Interviewer: A lone arginine stands among the lysines and hydrophobic residues of a mostly helical site on our target, the mRNA interferase RelE/StbE from Bacteroidota.

The target sequence is MKIEFTKKFQKQVVKSADRATKKKLLDIIQQTQQANSLNNIRKLKKLKGYNNTYRIRLGDYRIGIYIQKDTVIFAAFDHRSDIYKYFP

The starting antibody Fv is VH: QVQLVQSGAEVKKPGASVKVSCKAFGYTFTNYTMHWVRQAPGQGLEWVGWILPEAGDTNYAQKFQGRVTMTRDTSISTAYMELSRLRSDDTAVYYCARSHIFFNILDIWGQGTMVTVSS VL: DIQMTQSPSSVSASVGDRVTIACRASESIDNWLNWYQQRPGKAPQLLIYAASTRASGVPSRFSGSGSGTDFTLTINSLQPEDFATYYCQQDNTNHLTFGGGTKLEIK

Designer: All structures here are computer models, and the effects on binding are predicted from them, not measured. Numbering is sequential along each chain. H: and L: mark the antibody's heavy and light chains, and target residues have no prefix.

Interviewer: L:Asn94, in CDR-L3, just brushes Val14. Does L:N94S enhance binding?

Designer: No, predicted binding is diminished. The mutant cannot be placed reliably on the target, so the cause is unclear.

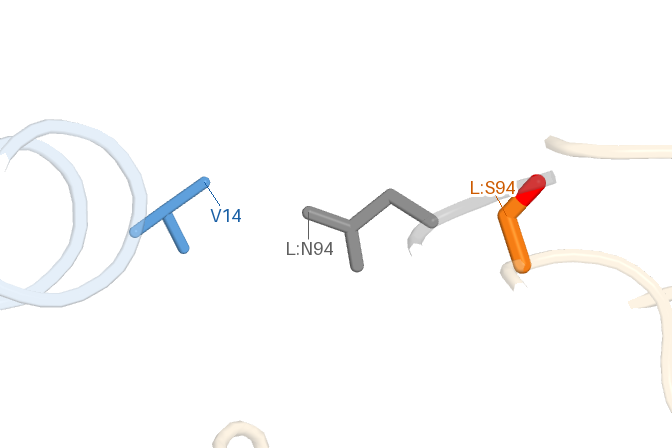
L:N94S beside Val14, with the old side chain gray, the new one orange and target residues blue. Each close-up shows one of several predicted models, with close polar atoms joined by dashes; the text follows the consensus of the predictions, so the two can differ.

Interviewer: In CDR-H3, H:His100 grazes Leu26, while H:Phe103 lies against Arg19, Lys22, Lys23 and Leu26. Would H:H100M with H:F103E hurt?

Designer: Yes, the pair is predicted to hurt. Glutamate might seem suited to those positive charges, but there is no trustworthy structure to check, and neither mutation can be blamed alone.

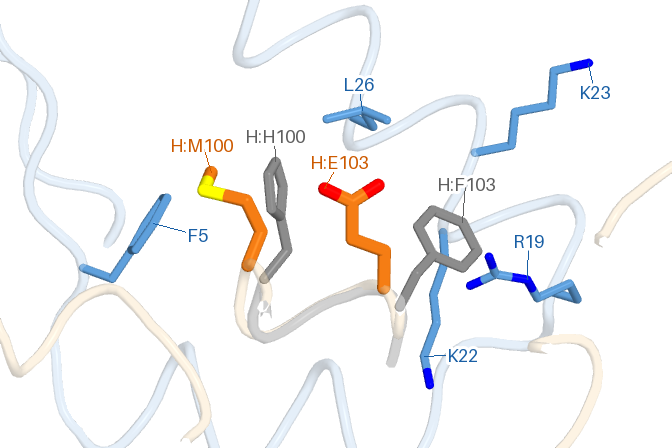
H:H100M and H:F103E, with Phe5, Arg19, Lys22, Lys23 and Leu26.

Interviewer: H:Ala55, in CDR-H2, rests against Lys11. Does binding rise after H:A55Q?

Designer: No, it is predicted to fall. Glutamine may be too long for the space, though the modelled complex is too uncertain to confirm that.

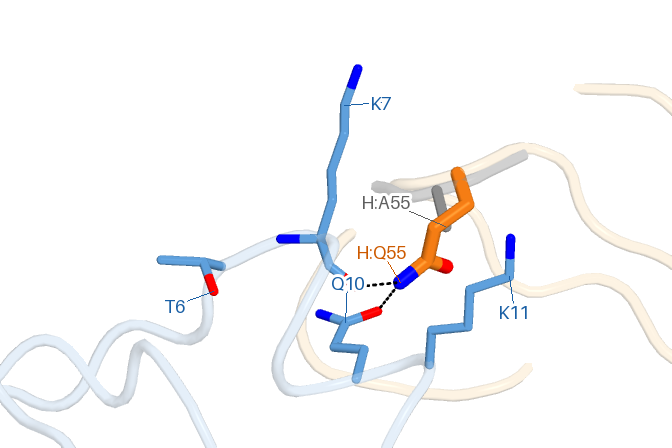
H:A55Q, with Thr6, Lys7, Gln10 and Lys11.

Interviewer: Back to H:Phe103, against Arg19, Lys22, Lys23 and Leu26. Is H:F103N bad news for binding?

Designer: No, it's very good news: the predicted gain is large, and this mutant becomes the running best. Asparagine only skims Arg19 and Leu26, but H:Leu52 now meets Gln10, H:Ala55 meets Lys7, and H:Phe102 meets Lys22. A small, neutral, polar side chain probably suits this charged edge and lets the neighboring loops settle.

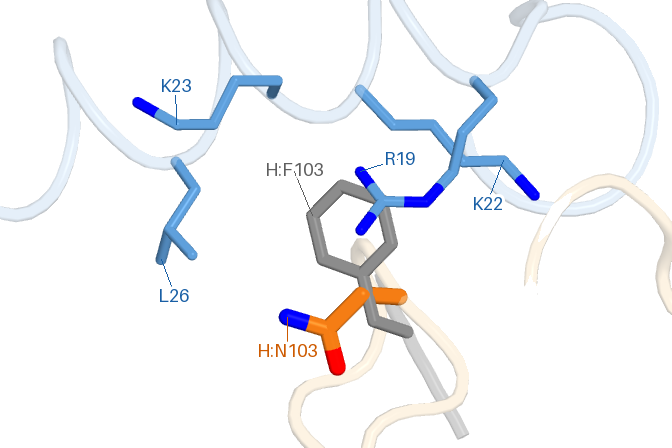
H:F103N, with Arg19, Lys22, Lys23 and Leu26.

Interviewer: H:His100 now sits against Leu26. H:H100L: good idea or bad idea?

Designer: Bad idea here; predicted binding drops. Leucine still touches Leu26, but H:Ala55 loses a backbone hydrogen bond to Gln10, and H:Phe102 leaves Lys22. In this setting, it seems to disturb other contacts without adding one.

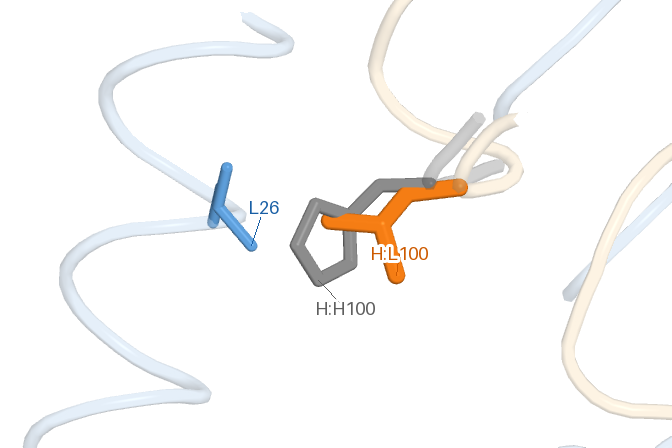
H:H100L beside Leu26.

Interviewer: H:Asn31, in CDR-H1, hydrogen-bonds to the backbone of Ile3 and touches Phe5. H:Asp57, in CDR-H2, lies against Lys11 in a salt bridge. Is the mutant with H:N31G and H:D57E a poorer binder than the running best?

Designer: Yes, far poorer by prediction. Glycine loses the hydrogen bond and hardly reaches Phe5, while glutamate only grazes Lys11 and Lys15. Backbone bonds from CDR-H2 to Gln10 also go. Either mutation could be responsible, but notice that keeping a charge need not keep a salt bridge.

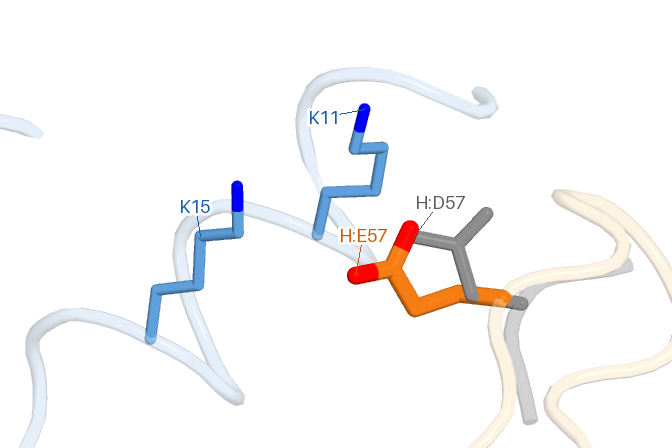
H:D57E, with Lys11 and Lys15.

Interviewer: H:Thr33, in CDR-H1, has no lasting target contact, and H:Pro53, in CDR-H2, brushes Gln10. Is binding enhanced by H:T33L with H:P53V?

Designer: Yes, predicted binding is enhanced, and both are carried forward. Leucine just reaches Val14, and valine makes no stable contact. H:Leu52 now leans on Lys11 and H:Glu54 on Gln10, although H:Glu54 and H:Ala55 lose backbone bonds to Gln10 and H:His100 leaves Leu26. The benefit may come from reshaped loops, and neither mutation can claim it alone.

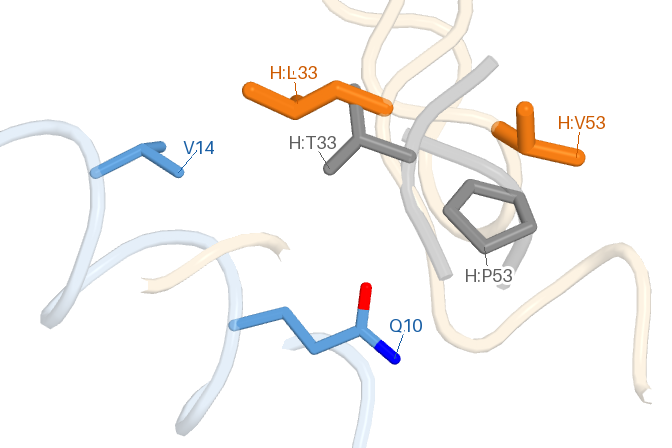
H:T33L and H:P53V, with Gln10 and Val14.

Interviewer: L:Leu96, in CDR-L3, makes no regular contact with the target. Would L:L96V hurt?

Designer: No, no real effect is expected, and leucine stays. H:Ile101 picks up Val13, but the new valine also stays off the target, which probably explains the indifference.

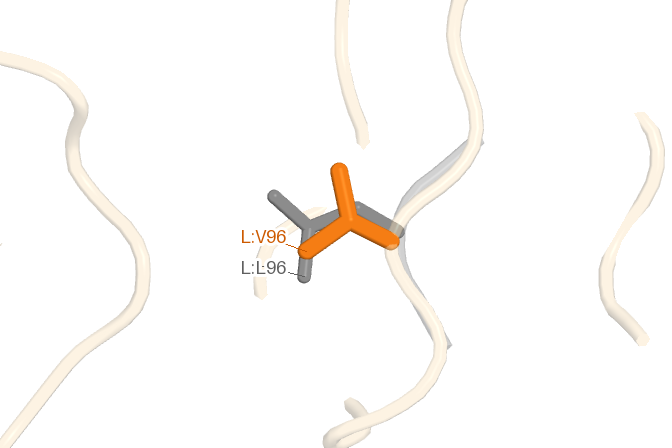
L:L96V, with no target residue near enough to draw.

Interviewer: In the running best, H:His100 now lacks a steady partner. Does binding rise after H:H100L in this background?

Designer: Yes, it is predicted to rise, and the mutation is kept. Leucine restores the contact with Leu26, and H:Ile101 gains Val13. Earlier, leucine merely replaced an existing contact; after H:T33L and H:P53V, it apparently fills a vacancy.

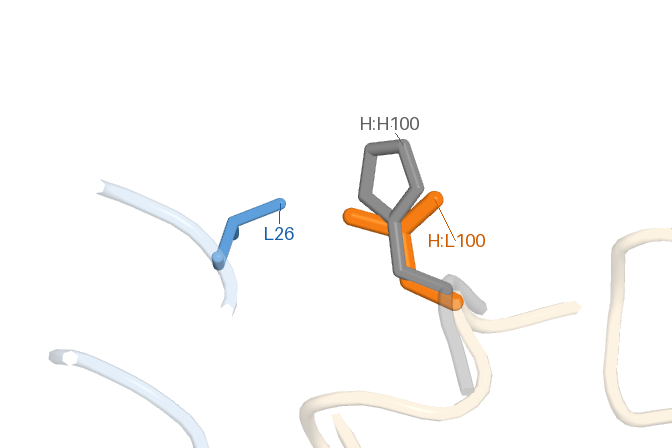
H:H100L beside Leu26.

Interviewer: H:Ile101, in CDR-H3, touches Gln10 and Val13. L:Trp32, in CDR-L1, lies against Arg19 and Lys23. Is H:I101Y with L:W32E bad news?

Designer: Yes, very bad news for predicted binding. Tyrosine additionally reaches Phe5, Phe9 and Val14, and glutamate forms salt bridges with Arg19 and Lys23. However, H:Phe102 loses Phe5 and Phe9, and H:Leu100 loses Leu26. Tyrosine may crowd its neighbor out, though losing the tryptophan could also matter.

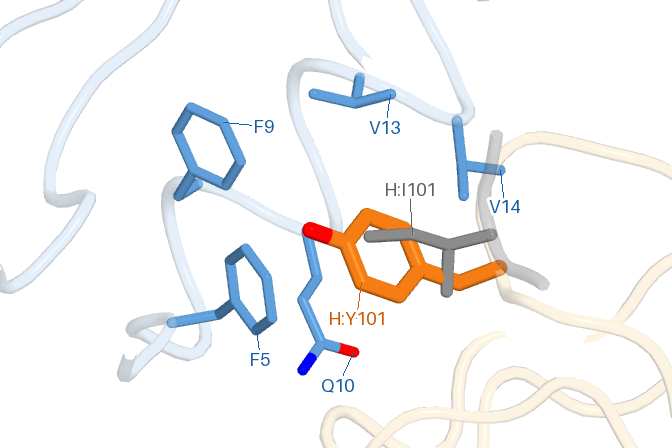
H:I101Y, with Phe5, Phe9, Gln10, Val13 and Val14.

Interviewer: H:Phe102 nestles among Phe5, Phe9, Val13, Leu25, Leu26 and Ile29, and L:Trp32 covers Arg19 and Lys23. H:F102M with L:W32Q: good idea or bad?

Designer: Bad idea; computed binding drops sharply. Methionine holds only Leu26 and Ile29, and glutamine only Arg19. A flexible chain probably fills this hydrophobic pocket less well than a ring, but the two mutations' effects cannot be separated.

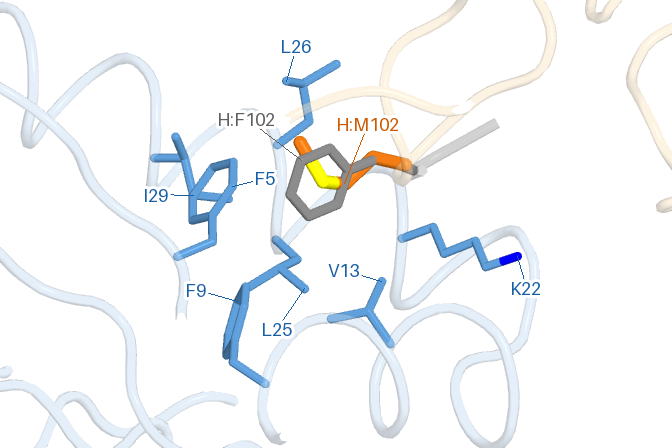
H:F102M, with Phe5, Phe9, Val13, Leu25, Leu26 and Ile29.

Interviewer: H:Thr30, in CDR-H1, makes a backbone hydrogen bond to Gln10. L:Asp91, in CDR-L3, holds Arg19 through a backbone bond, packing and a salt bridge. Do H:T30Q and L:D91W give a poorer binder than the running best?

Designer: Yes, a much poorer one is predicted. Both backbone bonds survive, tryptophan rests on Arg19, and L:Thr93 and L:Asn94 add hydrogen bonds to that arginine. The lost salt bridge is the likeliest cause, although H:T30Q may contribute.

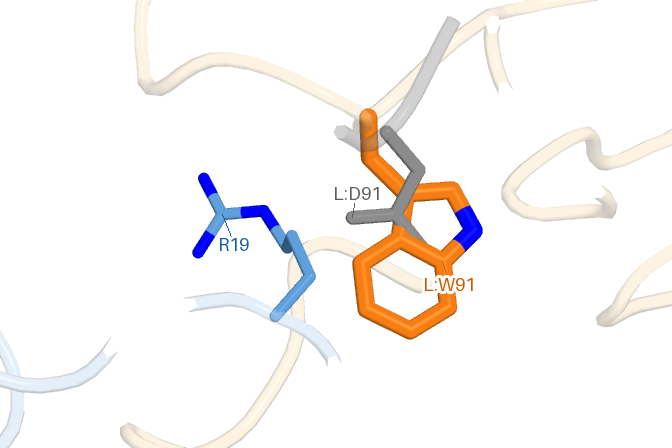
L:D91W beside Arg19.

Interviewer: H:Asn103 now just skims Arg19 and Lys22. Does H:N103L enhance binding?

Designer: No, predicted binding is greatly diminished. Leucine grazes Arg19 and Lys23, H:Asp57 loses its salt bridge to Lys15, and L:Asp91 no longer packs against Arg19. The position's own contacts explain little. As with phenylalanine, a larger hydrophobic group may shift how the antibody sits.

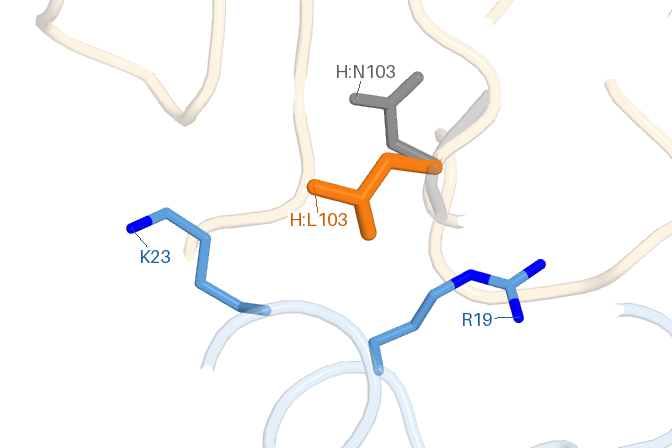
H:N103L, with Arg19 and Lys23.

Interviewer: Take H:Phe102 in its hydrophobic pocket again, and L:Trp32 on Arg19 and Lys23. Would H:F102Y with L:W32L hurt?

Designer: Yes, it's predicted to hurt badly. Tyrosine touches Lys22, Leu26 and Ile29 but misses the rest of the pocket, and leucine keeps only Arg19. The hydroxyl may be costly to bury, though again the tryptophan is lost too.

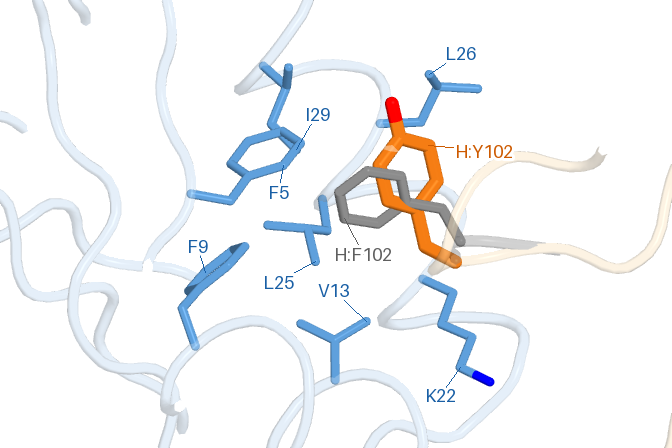
H:F102Y, with Phe5, Phe9, Val13, Lys22, Leu25, Leu26 and Ile29.

Interviewer: H:Glu54, in CDR-H2, lies along Lys7 and Gln10. Does binding rise after H:E54D?

Designer: No, it stays about flat in the prediction, so glutamate remains. Aspartate gains a salt bridge with Lys7 but gives up Gln10, and the two may cancel.

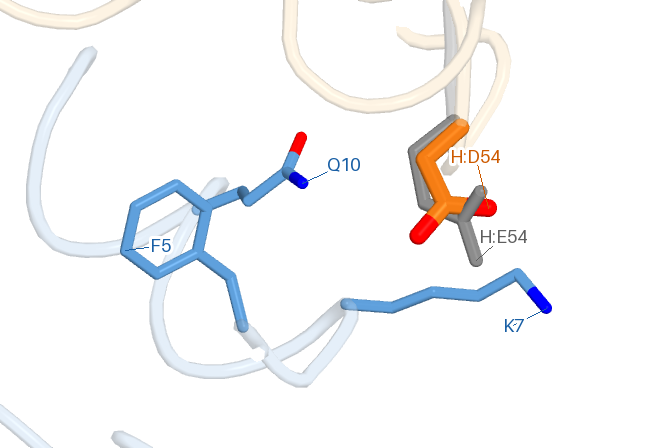
H:E54D, with Phe5, Lys7 and Gln10.

Interviewer: Which design ranks best overall?

Designer: The one carrying H:T33L, H:P53V, H:H100L and H:F103N. Its interface is modelled with confidence, and it is predicted to bind far better than the start.

Its sequence is VH: QVQLVQSGAEVKKPGASVKVSCKAFGYTFTNYLMHWVRQAPGQGLEWVGWILVEAGDTNYAQKFQGRVTMTRDTSISTAYMELSRLRSDDTAVYYCARSLIFNNILDIWGQGTMVTVSS VL: DIQMTQSPSSVSASVGDRVTIACRASESIDNWLNWYQQRPGKAPQLLIYAASTRASGVPSRFSGSGSGTDFTLTINSLQPEDFATYYCQQDNTNHLTFGGGTKLEIK

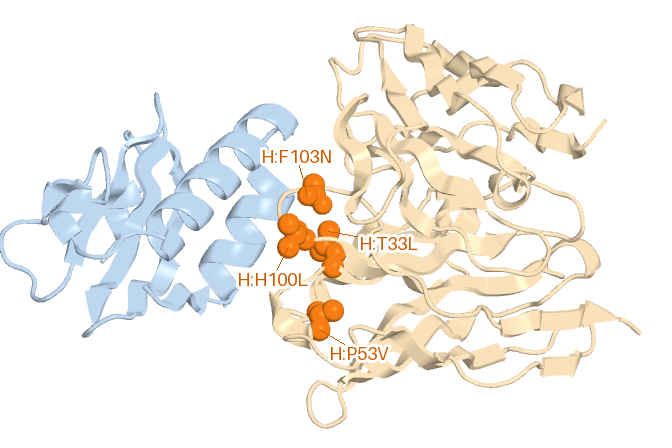
The whole final complex, with the target pale blue, the binder pale orange and side chains that differ from the start as orange spheres.

Interviewer: What does this target want from a binder?

Designer: The predictions favor a hydrophobic center from CDR-H3, with H:Phe102 in the pocket, H:Ile101 on Gln10 and Val13, and H:Leu100 on Leu26, provided H:Leu33 and H:Val53 accompany it. Around that center, they favor aspartates facing positive charges: L:Asp91 at Arg19, and H:Asp57 at Lys11 and Lys15. L:Trp32 covers Arg19 and Lys23, H:Trp50 and H:Leu52 cover Val14, and H:Asn31 meets Phe5.

The clearest single preference is for small, polar H:Asn103 over phenylalanine or leucine. The predictions also favor keeping H:Ala55 and L:Asn94. On the less direct evidence of paired mutations, they discourage crowding or replacing H:Phe102, removing L:Trp32, or giving up the aspartates' salt bridges, even when new contacts appear in exchange.